# Nanobody substitutions against a Streptomycetaceae phosphopantetheine-binding protein

The target is a phosphopantetheine-binding protein from Streptomycetaceae.

Target sequence: MSPGSTTSQKDTTEVAHQVRAAWAAALEHDDFGNEDDFFDVGGHSLLVARIMAQLGTAVGRRLPLRLFFDHPTVDGLARAIGAPGATADAPQTRENAR

Starting nanobody, numbered sequentially rather than by an antibody scheme: QLQLQESGPGLVKPSETLSLTCTVSGGSSRFLRGVWGWIRQPPGKGLEWIGHIINRRSTKYNPSLENRVTISVDTSKNQFSLKLSSVTAADTAVYYCARERGVYGGYYEVVVRGQGTLVTVSS

Computed backbone of the complex, before any changes:
């Protein structure tokens, strides 16, 4: 077993391939670009839970559904999944938007 | 940003095929990925969805029209087209091309629409 655990940051390119595979399975085709918005290319909310469950299995951890809605492109979701700082310590502002 | 422009003959004879083209420019229209549709409004009536094509390959049509409708794409010209065969006076309408987007519940909504083009079916 390699010393790198499943908790290590994964290669974003590999995660992008896994995201793409999950999208293709849900959409039942692969005719989309990695920067396309899921909802612009035929996706809808009933598919998101299926995608995130498949990705969670592939990456070895549960993935919150909100992560998909915050990052609705293959590349964006892949970066969010692979980033070690995708948790509560993200540099987001705490104040309400006006 | 994204702009849609309908073009085609404004007059079509009964029993012939209505043929319209939508030219897409700007926005996220690259390679015509996405959901591209046609709607129409007969004089004095509400809007009627005709159909759409998803990602250049999957089509869905209004069941009332499906035997007469073909939607296709030409990515080299950044255009998608409507053909409606065997037309009658009931097919006289303003025809609009549209961009659609998936929403909650598995439906699509029109998010951009062209200005429309009147097609009259008449002898």

Nothing here comes from an assay: the structures and all effects on binding are a model's predictions.

## G to N at position 34 and V to W at position 35

The first design enlarges neighbouring CDR1 residues. The starting nanobody, which is the current lead, has no reliable placement on the target, so we cannot say what its G34 and V35 touch. The pair scores below the lead and is dropped. The variant's placement is uncertain too, leaving no contacts to explain the loss.

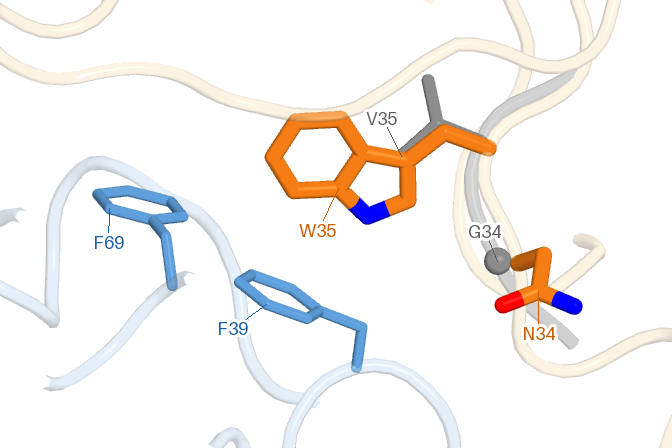
G to N at position 34 and V to W at position 35, with the old binder laid onto the new pose, old side chains gray, new ones orange, and target F39 and F69 blue. These views use one predicted model apiece and draw its polar contacts as dashes; the text goes by what most predictions agree on, which may be fewer bonds.

## R to Q at position 101

In CDR3, binder R101, whose partners are undefined, gives up its charge but stays polar. This design is predicted to bind more weakly. The charge may matter, though without a dependable pose that is a guess.

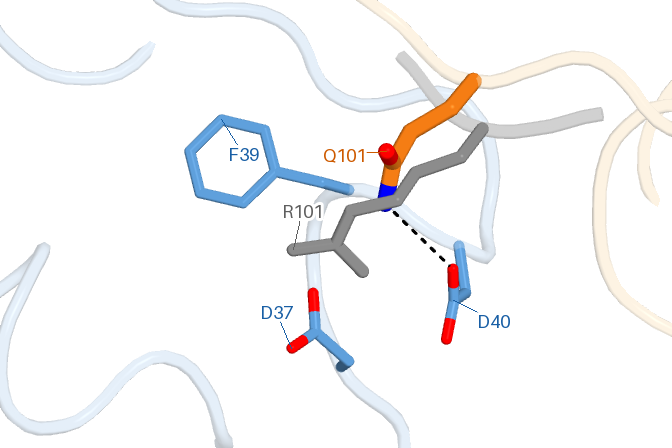
R to Q at position 101, with target D37, F39 and D40.

## G to D at position 34 and R to H at position 101

Here CDR1 gains an acid and CDR3 trades arginine for a mostly neutral histidine. The result scores below the current lead. Both substitutions make the binder less positive, but the docking remains unsettled and neither can be blamed alone.

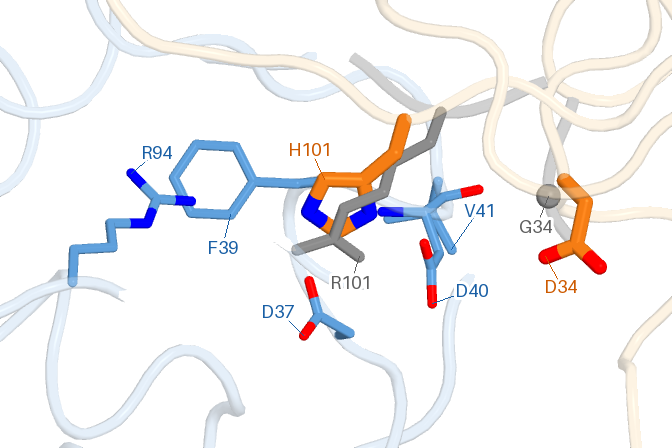
G to D at position 34 and R to H at position 101, with target D37, F39, D40, V41 and R94.

## R to L at position 101

Leucine puts a purely hydrophobic side chain in place of binder R101. Predicted binding is weaker, again with no trustworthy pose. Since both a polar and a nonpolar replacement lose ground, arginine's charge or reach is probably useful.

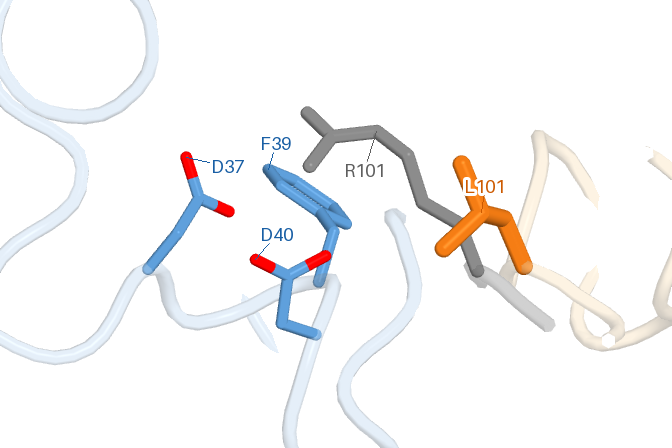
R to L at position 101, beside target D37, F39 and D40.

## R to N at position 33 and R to L at position 101

The same leucine now comes with asparagine in place of CDR1's R33, which also has no assignable contacts. This design falls below the current lead. The leucine does that by itself, so we learn little about position 33.

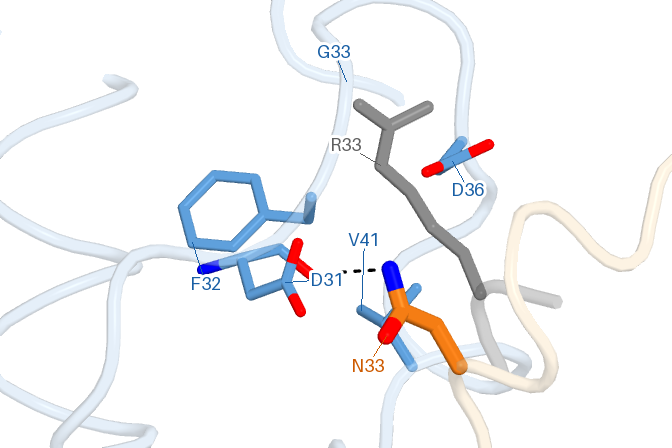
R to N at position 33, with target D31, F32, G33, D36 and V41.

## R to N at position 56

Binder R56 in CDR2 becomes a short, neutral amide. The model predicts weaker binding, and the arginine stays. Neither version docks convincingly, but the result fits a preference for positive charge in these loops.

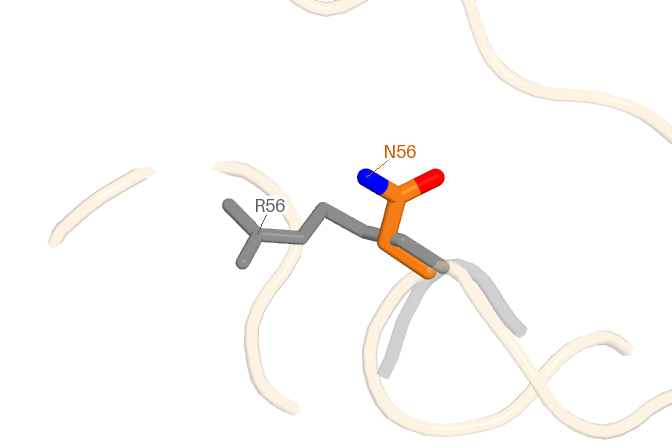
R to N at position 56, with the old binder laid onto the new pose.

## N to Q at position 55

Next door, binder N55 keeps its amide and gains a methylene. The design scores about level with the current lead and is not adopted. With the pose still undetermined, there is no structural explanation to offer.

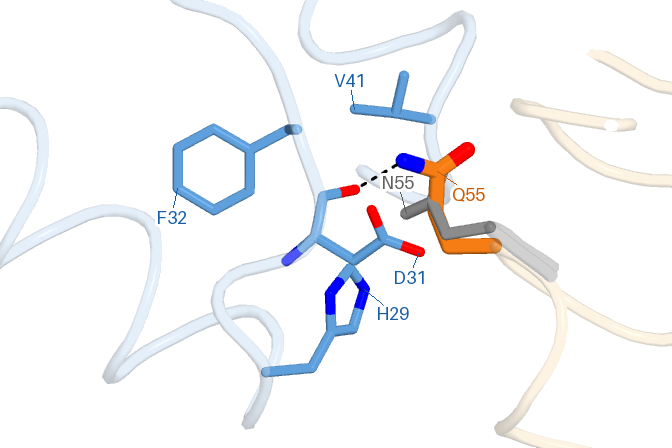
N to Q at position 55, with target H29, D31, F32 and V41.

## G to E at position 105

Glutamate adds bulk and negative charge at G105 in the binder's CDR3. Predicted binding is essentially unchanged, and the starting sequence remains the lead. No clear pose emerges, but net charge alone evidently does not account for the results so far.

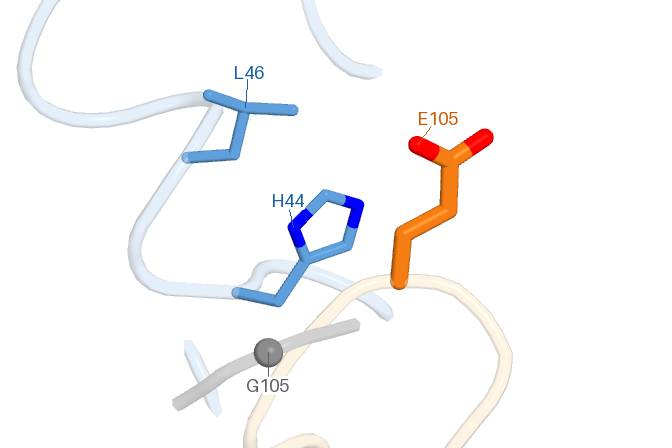
G to E at position 105, with target H44 and L46 and the old binder laid onto the new pose.

## V to G at position 103

This substitution strips the branched side chain from V103, a CDR3 residue with no defined partner. The design scores above the starting nanobody and becomes the current lead.

There is now a pose we can read. Binder G103 hydrogen-bonds through its backbone to target S45, including a main-chain to main-chain bond. Glycine allows conformations and close approaches that valine resists, which probably lets the loop settle against this helical residue.

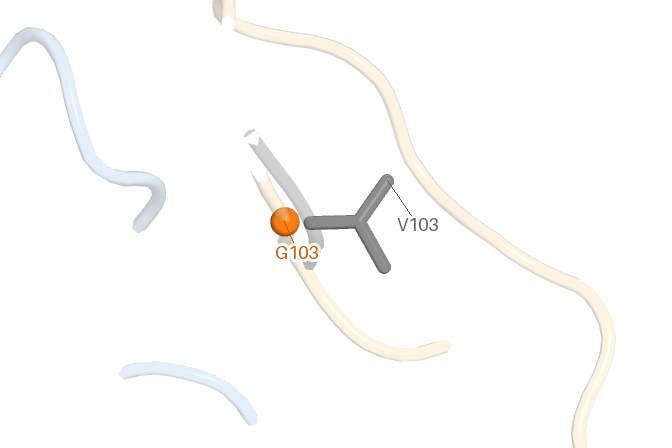
Close-up of V to G at position 103.

## R to K at position 30

With G103 carried forward, lysine replaces CDR1's R30, which makes no lasting contact with the target. The two designs score about the same, so the lead is unchanged. K30 finds no stable partner either, consistent with a mild swap outside the contact surface.

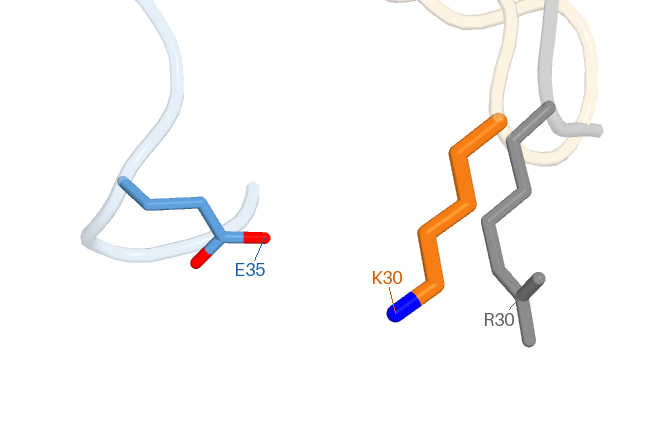
R to K at position 30, with target E35.

## G to K at position 102 and G to A at position 106

Binder G102 shares a backbone hydrogen bond with target F39, while binder G106 only grazes target H44, S45 and L46. Given side chains at both positions, the nanobody is predicted to bind far more weakly, and it loses its defined pose. The loop probably needs glycine's small size or flexibility, though either substitution could be responsible.

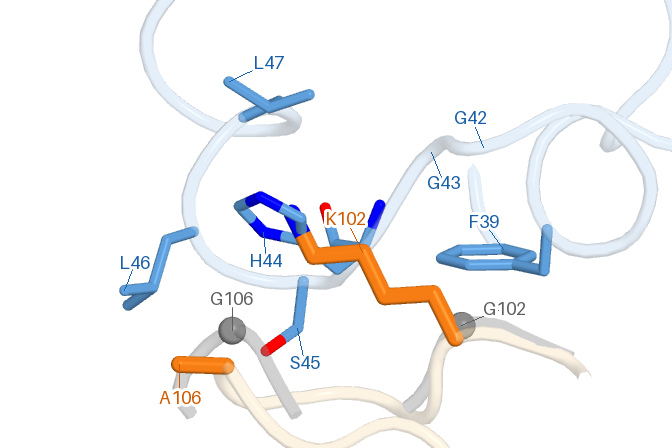
G to K at position 102 and G to A at position 106, with the variant laid onto the earlier design's pose beside target F39 and G42 through L47.

## Y to G at position 107

Binder Y107 in CDR3 just brushes target H44. Removing its whole ring leaves predicted binding about where it was, and the lead keeps its tyrosine. G107 makes similarly faint contact with that histidine, suggesting that the ring contributes little.

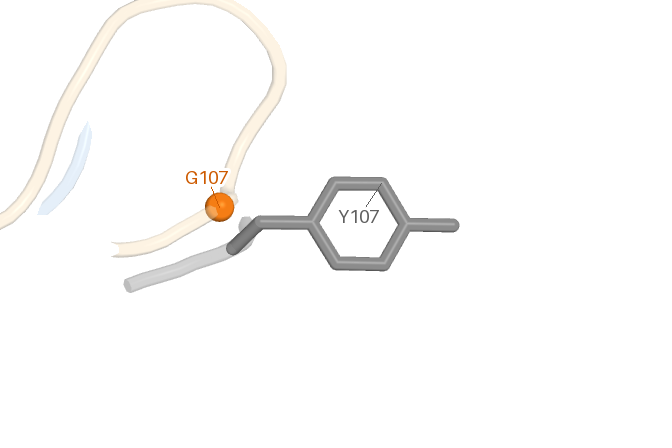
Close-up of Y to G at position 107.

## R to K at position 101 and G to Q at position 105

In the current lead, R101 forms salt bridges with target D37 and D40 and lies against target F39. The backbone of binder G105 hydrogen-bonds to target S45. The double substitution scores below the lead, and the complex is no longer reliably placed.

Lysine keeps the charge but lacks the flat guanidinium group, which suits bridging carboxylates beside an aromatic ring. That fits the losses with glutamine, histidine and leucine at 101, although the change at 105 may contribute here.

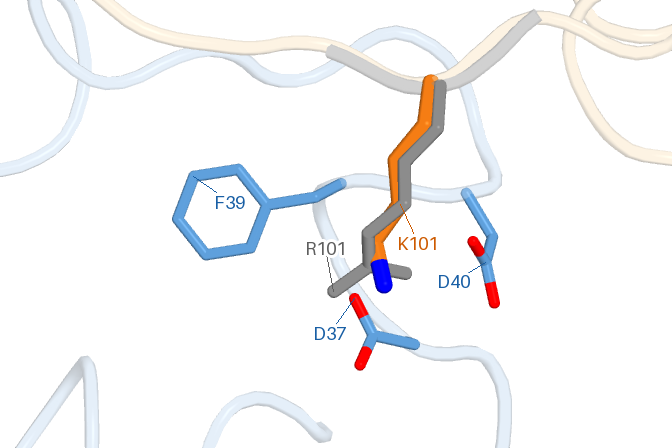
R to K at position 101, with target D37, F39 and D40.

## R to Y at position 33 and N to M at position 55

Binder R33 pairs with target D31 and D36 and rests on target F32. Binder N55 sits against target H29 and V41, hydrogen-bonding to the histidine and to the valine's backbone. Replacing both puts the design far below the current lead, with no dependable pose. Tyrosine cannot form the salt bridges and methionine lacks the amide, so lost polar contacts are the likely cause, though we cannot divide it between them.

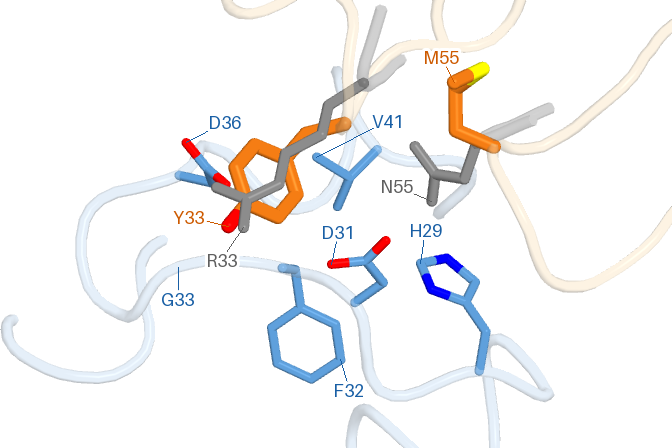
R to Y at position 33 and N to M at position 55, with target H29, D31, F32, G33, D36 and V41.

## R to K at position 30 and L to S at position 32

Lysine at 30 returns, now with serine in place of L32. Neither original CDR1 residue holds a persistent contact with the target. This design is predicted to bind far more tightly, and both substitutions enter the current lead.

The new residues also stay free of steady contacts, and the changes appear elsewhere. Binder R33 now leans on target V41, while binder N55 moves its hydrogen bond from the backbone of target V41 to that of target D31. Since K30 alone makes little difference, S32 appears necessary, whether acting by itself or with the lysine. It may change how CDR1 sits, but the contacts do not readily explain so large a gain.

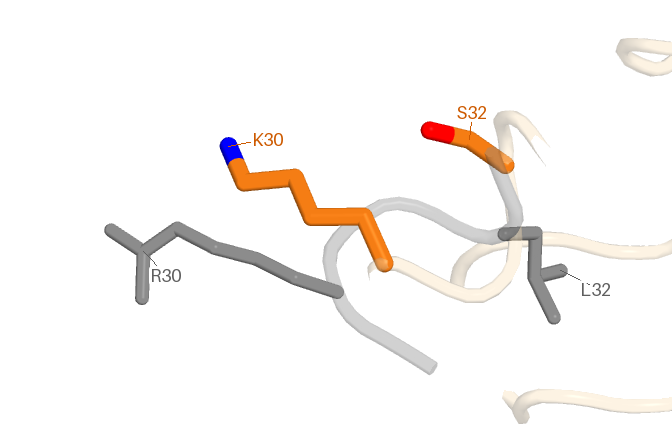
Close-up of R to K at position 30 and L to S at position 32.

## V to I at position 35 and R to G at position 57

Binder V35 in CDR1 skims target D40, V41 and G42. In CDR2, R57 lies against target H29 and forms a salt bridge with target D31. The combined design scores far below the current lead.

I35 fits more closely against the same target residues, but G57 loses hold of the target. Binder R33 also leaves target V41, binder N55 stops packing against target H29, and binder R99 loses its hydrogen bond to the backbone of target D40. Either the missing arginine or crowding by isoleucine could be behind this.

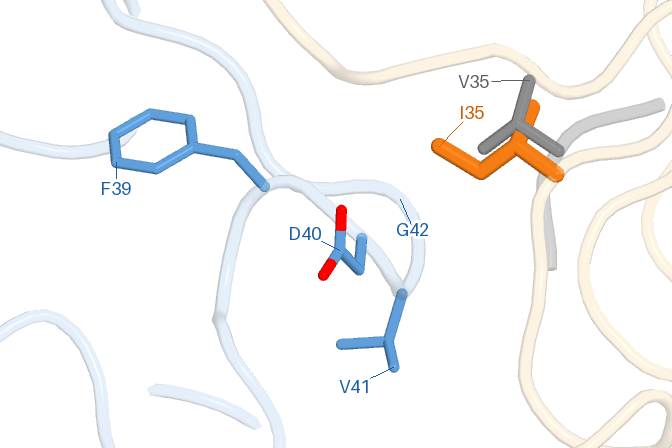
V to I at position 35, with target F39, D40, V41 and G42.

## R to N at position 57

This time binder R57, the partner of target H29 and D31, is changed alone. Predicted binding is far weaker, so the arginine is retained. N57 makes no sustained contact, presumably because it lacks the reach and the charge. Losing this arginine could therefore be enough to explain the previous design, leaving isoleucine's own effect unknown.

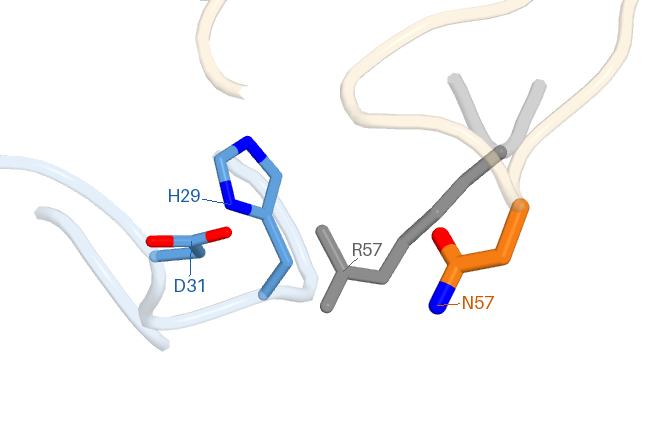
R to N at position 57, with target H29 and D31.

## G to L at position 34

Binder G34 makes only glancing contact with target D40. With leucine there, the design scores above the current lead and replaces it.

L34 nestles against target D40, and salt bridges appear from binder K30 to target D36 and from binder R99 to target D40. In exchange, R99 gives up its bond to that aspartate's backbone, and binder R33 leaves target V41. Leucine may fill space and help position the nearby charges. Asparagine and aspartate at 34 came with other substitutions in the starting background, so they do not show whether hydrophobicity is required.

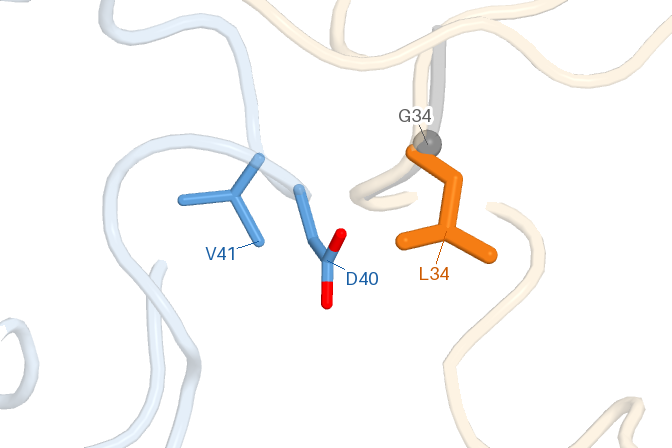
G to L at position 34, with target D40 and V41.

## The design with K30, S32, L34 and G103

The best design overall carries R to K at position 30, L to S at position 32, G to L at position 34 and V to G at position 103. It is predicted to bind far more tightly than the start, with a confidently modelled interface.

Final sequence: QLQLQESGPGLVKPSETLSLTCTVSGGSSKFSRLVWGWIRQPPGKGLEWIGHIINRRSTKYNPSLENRVTISVDTSKNQFSLKLSSVTAADTAVYYCARERGGYGGYYEVVVRGQGTLVTVSS

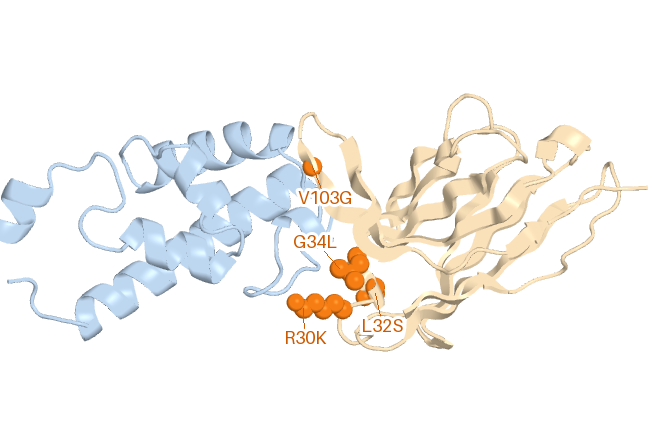
The whole final complex, with the target pale blue, the binder pale orange and the side chains that differ from the start as orange spheres.

## What this target wants from a binder

The predictions favor long, basic side chains facing the target's aspartates. Binder R101 bridges target D37 and D40 beside F39, binder R99 also pairs with D40, and binder K30 and R33 meet target D36. In CDR2 they favor arginine at both 56 and 57. R56 holds target D31 in the final model, whereas R57 does so in the preceding lead, where replacing it is very costly.

Along target F39 and S45, the predictions favor a glycine-rich CDR3, with G102, G103 and G105 bonding through their backbones. Close packing surrounds these polar contacts: binder L34 meets target D40, binder I54 meets target G42, and binder Y108 lies along target G42 and H44. The amide of binder N55 sits by target H29 and bonds to the backbone of target D31. Serine is favored over leucine at binder position 32, at least alongside K30, despite having no steady target contact.

The changes to avoid, on these predictions, are replacing the binder's arginines at 56, 57 or 101, exchanging R33 and N55 together for less polar residues, and adding side chains at both 102 and 106.